# Side-chain changes in a minibinder against an abortive infection protein-like domain

The target was the abortive infection protein-like C-terminal domain-containing protein from *Edaphobacter lichenicola*.

Target sequence: MQQIVHDRDLKGVHLEFDRIFANLESDPAAAVTASCALLEALFKTYIADKKLTLPSDQSILPLWKVVRSHLQLDPADMQDEGLKKILSGLASIVDGIASLRTKRGSAHGHDGRTSFRLEPRHARLASHGAFTLATFFIEVAETKKARQ

Starting binder sequence: SIEEELERGEEIAKSFKSEEAREAFEEILKILEKAANDPDADPEEVRDEIKEVIDEQFGSASKWEQLRVIVQGFVLFYKIMELKEAEKEEEEEQ

Modelled complex:
Amino acid sequence: MQQIVHDRDLKGVHLEFDRIFANLESDPAAAVTASCALLEALFKTYIADKKLTLPSDQSILPLWKVVRSHLQLDPADMQDEGLKKILSGLASIVDGIASLRTKRGSAHGHDGRTSFRLEPRHARLASHGAFTLATFFIEVAETKKARQ
Amino acid sequence: SIEEELERGEEIAKSFKSEEAREAFEEILKILEKAANDPDADPEEVRDEIKEVIDEQFGSASKWEQLRVIVQGFVLFYKIMELKEAEKEEEEEQ
Repeated sequence: MQQIVHDRDLKGVHLEFDRIFANLESDPAAAVTASCALLEALFKTYIADKKLTLPSDQSILPLWKVVRSHLQLDPADMQDEGLKKILSGLASIVDGIASLRTKRGSAHGHDGRTSFRLEPRHARLASHGAFTLATFFIEVAETKKARQ
Repeated sequence: SIEEELERGEEIAKSFKSEEAREAFEEILKILEKAANDPDADPEEVRDEIKEVIDEQFGSASKWEQLRVIVQGFVLFYKIMELKEAEKEEEEEQ
């Protein structure tokens, strides 16, 4: 039995940008959720494009681990170790902020005000982290691709 | 600076292998350059213009390059809008 992996519509990625931009001030939790979804879609698209195996846990850190290993970052190369640390740190920041949403398990699913209320500054931090990671990841991926 | 980000956008455009992806990204750059030079630009309207470019299919490009247009385009949009806001705040202090 083959596992069917369907690429999401890439226009769904731009919807996550819409959700970020529309909600930064009015619904920071929704903007954080969309920031996470953006990174997950980025990594899933990379994995599919490179014909890699999706992990069973498709949250940010497991996905990042798969794409990181494909980038062929050499642990003996100090610059490559620095790139790995930077990218992993950015992924951890976004995952960490996302954990604030779900600290009580139901805060996001009910009303964002019931247990912990994210503020616009948390959403800005998560979105900046996601944008920085996405940008830097693409640059690294394109540089390593061009060099072979 | 806004000028540095637009220059980075031009370098990104050159990096696409698909002509359709490059042309879509160049349209996004034109929208952003116009917005950068318009002190009254409404970020929501600029965002909607970018969405219209993306909604016009560029399906001959690889899925990776299609994703790059979307991600790199909207990240550049965000950076430019943020820089415009920062410049307004500096001008108000002086």

All structures were predicted, and every binding outcome was computed from them rather than measured.

## 1. R47F/F74Y

Binder R47, in helix 3, formed a salt bridge with target D18 and lay against F21, while binder F74, in helix 4, touched target H14, F17 and F21. The predicted effect was neutral, and the starting design remained the parent sequence. F47 packed against target F17, D18 and F21, and Y74 hydrogen-bonded to H14. These gains may have been offset by the loss of the salt bridges from binder positions 47 and 51 to target D18.

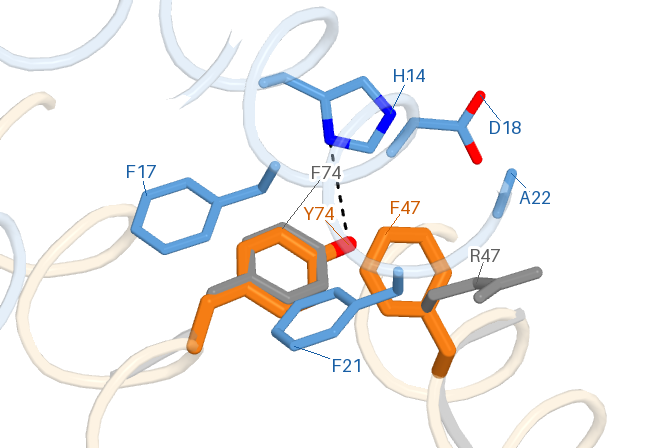
R47F/F74Y with target H14, F17, D18, F21 and A22; in close-ups, old side chains are gray, new ones orange and target residues blue. Each close-up shows one of several predicted models, with close polar atoms joined by dashes; only those that persist from model to model count as bonds in the text.

## 2. Q57Y/W64K

Binder Q57 sat in a loop without a stable target contact, whereas W64, in helix 4, packed against target L42, Y46, D49, F137 and I138 and hydrogen-bonded to E142. The mutant was expected to be a much weaker binder. The pose shifted, Y57 found no lasting partner, and K64 lay near the similarly charged target K50. Replacing a broad ring with a flexible, charged chain on this largely hydrophobic patch was the likely cause.

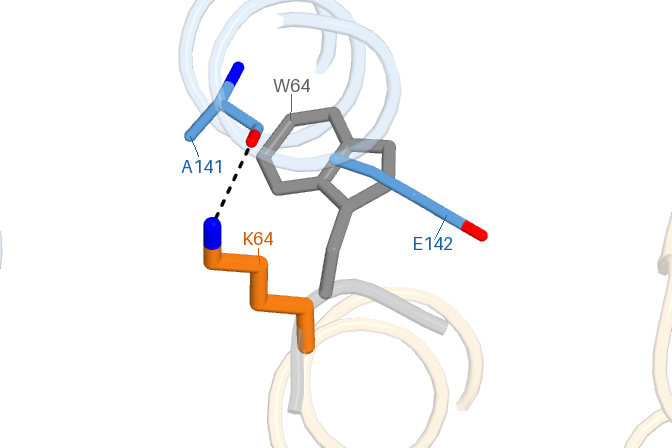
W64K with target A141 and E142, the old binder superposed on the new pose.

## 3. Q72N/Y78F

Both changes fell in binder helix 4, where Q72 touched target I138, and Y78 contacted target F21, H128 and F131, with a hydrogen bond to H128. The pair was computed to be favorable and became the parent sequence. N72 only grazed target T135 and I138, while F78 settled among F17, I20, F21, L24 and F131. Losing the hydroxyl plausibly let the ring fit this nonpolar cluster better, although neither change was tested alone. Binder K63 also gained a salt bridge to target D9.

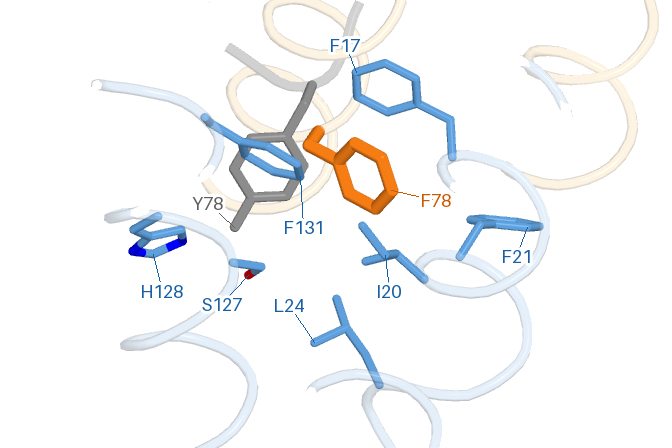
Y78F with target F17, I20, F21, L24, S127, H128 and F131.

## 4. W64L/R68K

Binder W64 now covered target T45, Y46, D49, F137, I138 and A141 and hydrogen-bonded to D49. One helical turn along, binder R68 touched target I138 and paired with E142. The predicted effect was negligible, and the parent sequence was kept. L64 contacted target I138, A141 and E142, and K68 preserved the salt bridge. Retaining nonpolar packing and a positive charge may have been enough.

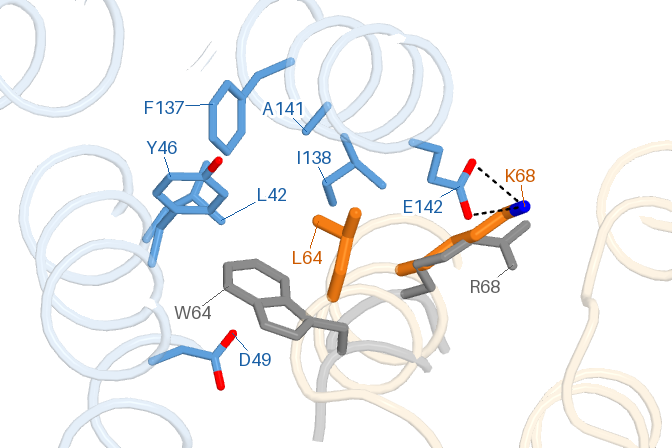
W64L/R68K with target L42, Y46, D49, F137, I138, A141 and E142.

## 5. W64H/F74N

This mutant replaced binder W64, on the patch around target Y46 and I138, and binder F74, against target H14 and F17. It was expected to bind about as well as the parent sequence, which was retained. H64 touched target I138 and A141 and hydrogen-bonded to the side chain and backbone of E142. N74 hydrogen-bonded to target H14 and still touched F17. The new polar bonds may have compensated for the smaller side chains.

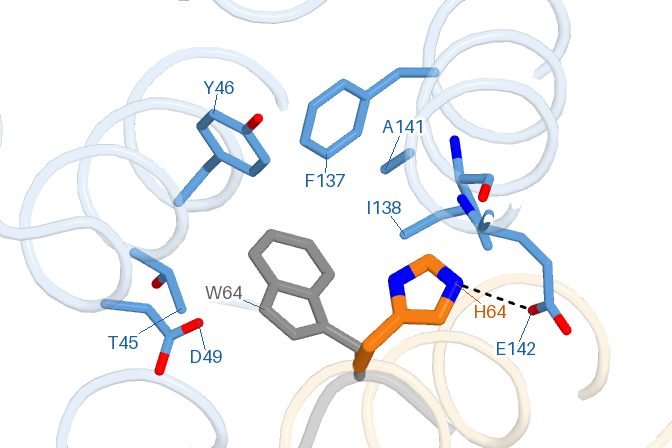
W64H with target T45, Y46, D49, F137, I138, A141 and E142.

## 6. E44R/F77H

Binder E44, in helix 3, and F77, in helix 4, both rested against target F21. The predicted effect was negative. R44 had no persistent contact, H77 only brushed target F21, and binder F78 lost target F17 and I20. Poorer coverage of these hydrophobic side chains probably contributed.

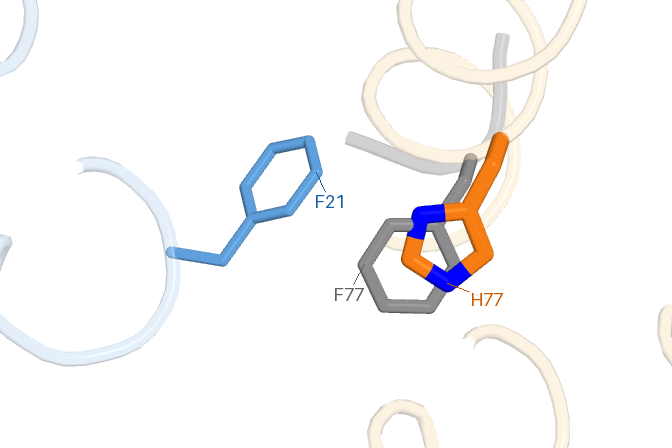
F77H with target F21.

## 7. K51H/F74Y

Binder K51, in helix 3, lay against target H14 and formed a salt bridge with D18, while binder F74 contacted target H14 and F17. The changes were computed to be unfavorable. H51 hydrogen-bonded to target H14 and D18, and Y74 kept its packing and bonded to D18. Mostly uncharged histidine may have been a poor substitute for lysine beside the aspartate, though mutant 1 had lost the same salt bridge without a net penalty.

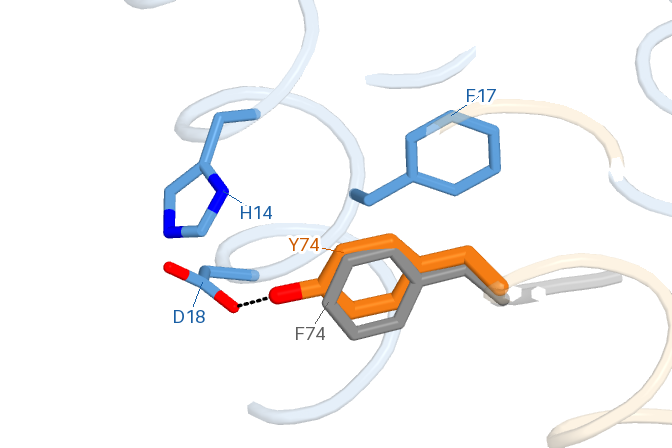
F74Y with target H14, F17 and D18.

## 8. E65R/F77Y

In helix 4, binder E65 lay near the likewise negative target E142, and binder F77 touched target F21. A weaker binder was expected from this pair. R65 found no stable partner, and Y77 stayed on target F21. Binder P43 and E44 lost target F21 and binder F78 lost target F17, so disturbed packing may have outweighed any relief of charge repulsion.

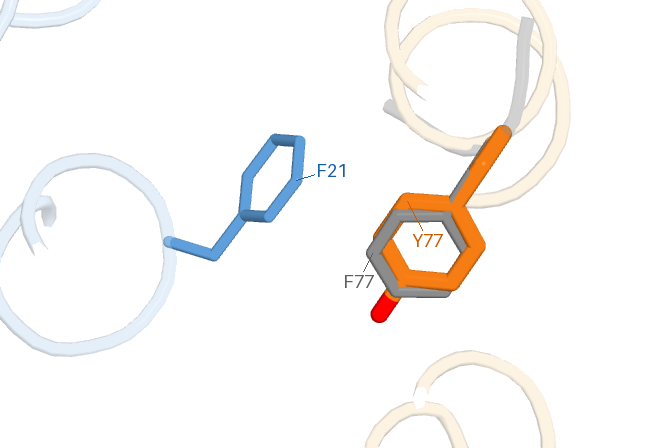
F77Y with target F21.

## 9. F74V/V75I

Binder F74 touched target H14 and F17, and its neighbor V75 touched target F17, F131 and T135. The predicted effect was strongly negative. I75 kept the same partners, but V74 reached only target F17. Valine could neither span to H14 nor hydrogen-bond to it as asparagine had, which may explain the result. Crowding by the larger isoleucine was also possible.

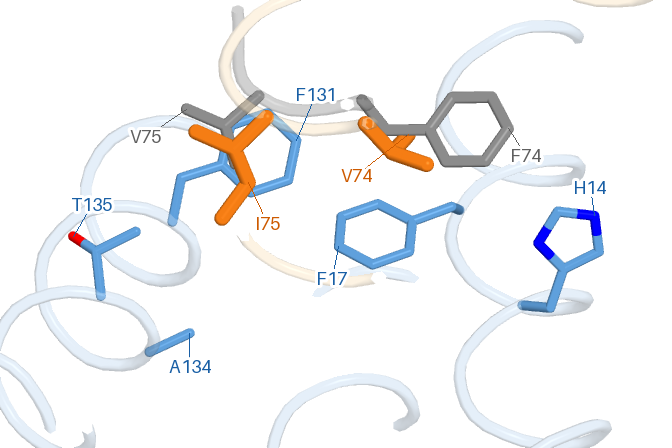
F74V/V75I with target H14, F17, F131, A134 and T135.

## 10. R47W/E65K

Binder R47 paired with target D18 and touched F21, while binder E65 sat close to target E142. The mutant was computed to be highly unfavorable. W47 packed against target F17, D18 and F21 and hydrogen-bonded to D18, and K65 made no lasting contact. The contacts did not explain so large a decline, since phenylalanine had also removed the salt bridge at position 47.

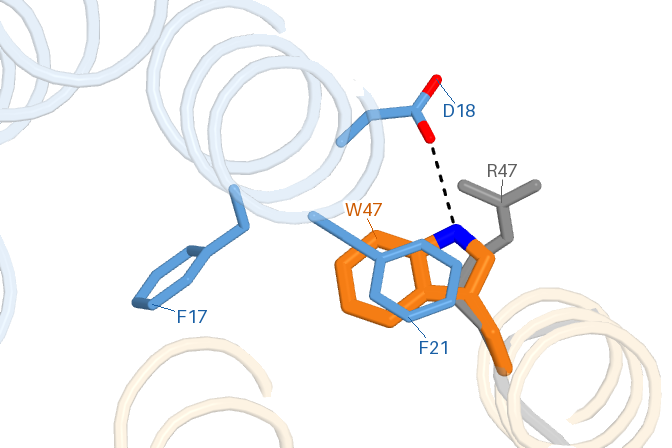
R47W with target F17, D18 and F21.

## 11. E44Q/E65H

Two binder glutamates were replaced: E44, against target F21, and E65, near target E142. The mutant was expected to be a weaker binder. Neither new side chain held a target contact, and binder V71, F74 and F78 lost target F17, H14 and L24, respectively. The glutamates may have helped position the helices, as every mutant replacing either one had fared worse, though always with a second change.

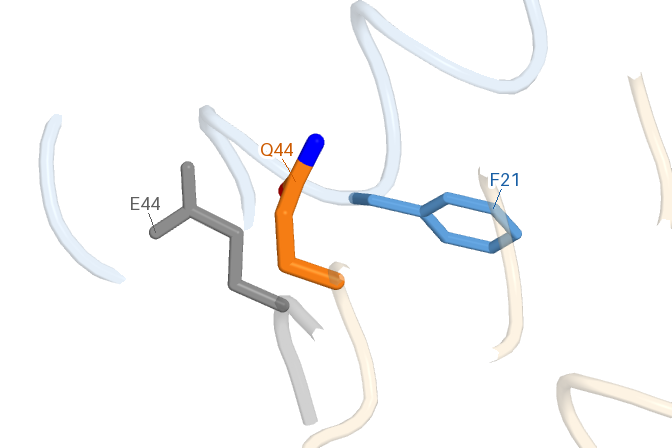
E44Q with target F21.

## 12. R47Y/F74Y

The changes replaced binder R47, which contacted target D18 and F21, and binder F74, which contacted target H14 and F17. The predicted effect was positive, and this mutant became the parent sequence. Y47 packed against target D18 and F21 and hydrogen-bonded to the D18 side chain and the backbone of F17 and D18. Y74 kept its packing and bonded to target H14, and binder E82 reached target H128.

Tyrosine seemed to suit this mixed surface by offering both a ring and a hydroxyl. Unlike in mutant 1, binder K51 also kept its salt bridge to target D18. The comparison pointed toward Y47, but the two mutants had different parent sequences.

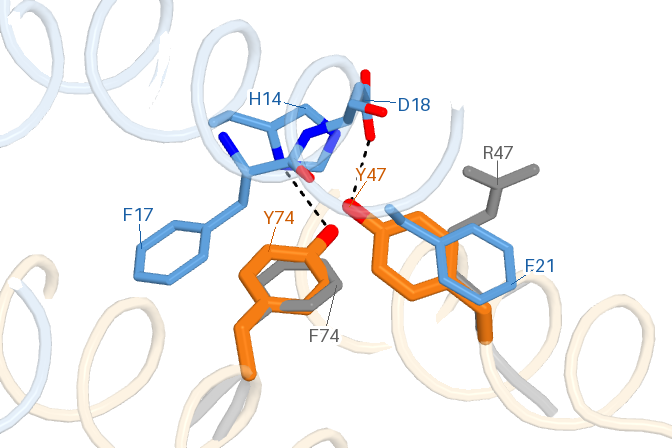
R47Y/F74Y with target H14, F17, D18 and F21.

## 13. L67F/Y74T

Binder L67, in helix 4, packed against target L10, V13 and I138, while Y74 lay on target H14 and F17 and hydrogen-bonded to H14. The pair was computed to be very unfavorable. F67 added target D9 and T45, but T74 touched only F17, and binder Y47 lost its bond to the F17 backbone. Threonine may have been too short to engage H14, or phenylalanine too bulky for the leucine site.

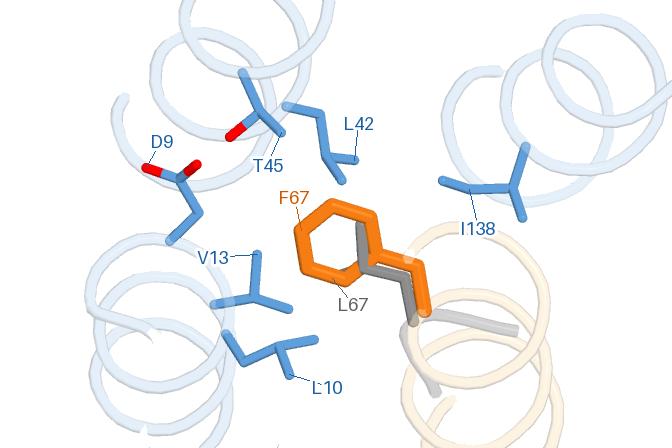
L67F with target D9, L10, V13, L42, T45 and I138.

## 14. Q57E/K63E

In this parent sequence, binder Q57 hydrogen-bonded to target H6, and K63, in helix 4, formed salt bridges with target D7 and D9. The predicted effect was negative. E57 lost target H6, while E63 touched L10 and lay near D7. Adding negative charge beside this acidic stretch probably turned attraction into repulsion.

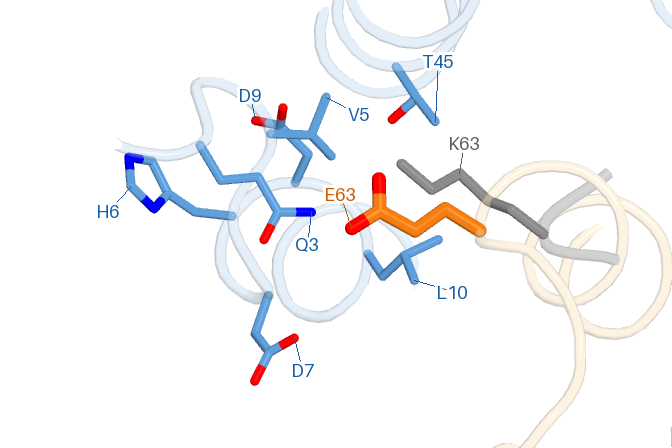
K63E with target Q3, V5, H6, D7, D9, L10 and T45.

## 15. L67F/Y74K

Binder L67, against target L10, V13 and I138, was changed together with binder Y74, against target H14 and F17. The mutant was expected to be a far weaker binder. F67 added target L42 and T45, and K74 touched F17, hydrogen-bonded to H14 and formed a salt bridge with D18. However, binder W64 lost target T45 and its bond to D49. The similar result of mutant 13 cast suspicion on L67F, but both mutants also removed Y74.

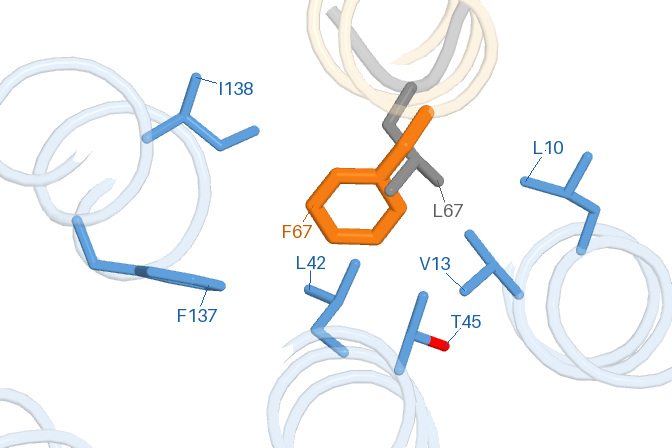
L67F with target L10, V13, L42, T45, F137 and I138.

## Final design and target preferences

The best design was mutant 12, which carried R47Y/Q72N/F74Y/Y78F. It had a confidently predicted interface and was expected to be a much stronger binder than the starting design.

Final binder sequence: SIEEELERGEEIAKSFKSEEAREAFEEILKILEKAANDPDADPEEVYDEIKEVIDEQFGSASKWEQLRVIVNGYVLFFKIMELKEAEKEEEEEQ

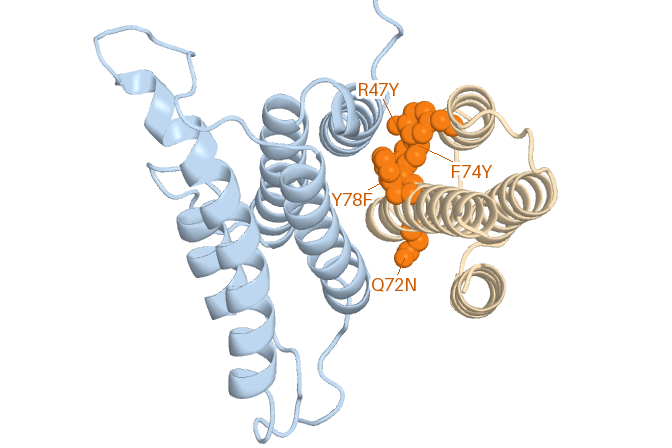
The final complex, with the target pale blue, the binder pale orange and side chains that differ from the start as orange spheres.

The predictions favored a hydrophobic face on binder helix 4: L67, I70, V71 and V75 along target L10, V13, F17, F131 and I138, and phenylalanines at 77 and 78 around target F21. Near target H14 and D18, they favored tyrosines at binder 47 and 74, combining packing with hydrogen bonds. Lysines at binder 51 and 63 complemented target D18 and D7/D9, and Q57 bonded to target H6. Binder position 64 accepted tryptophan, leucine or histidine beside target I138, and position 68 either arginine or lysine.

The predictions disfavored mutants with lysine at binder 64, glutamate at 57 and 63, phenylalanine at 67, tryptophan at 47, histidine at 51, valine, threonine or lysine at 74, more polar rings at 77, or replacements of E44 or E65. Because all changes came in pairs, these single-position preferences remained inferences.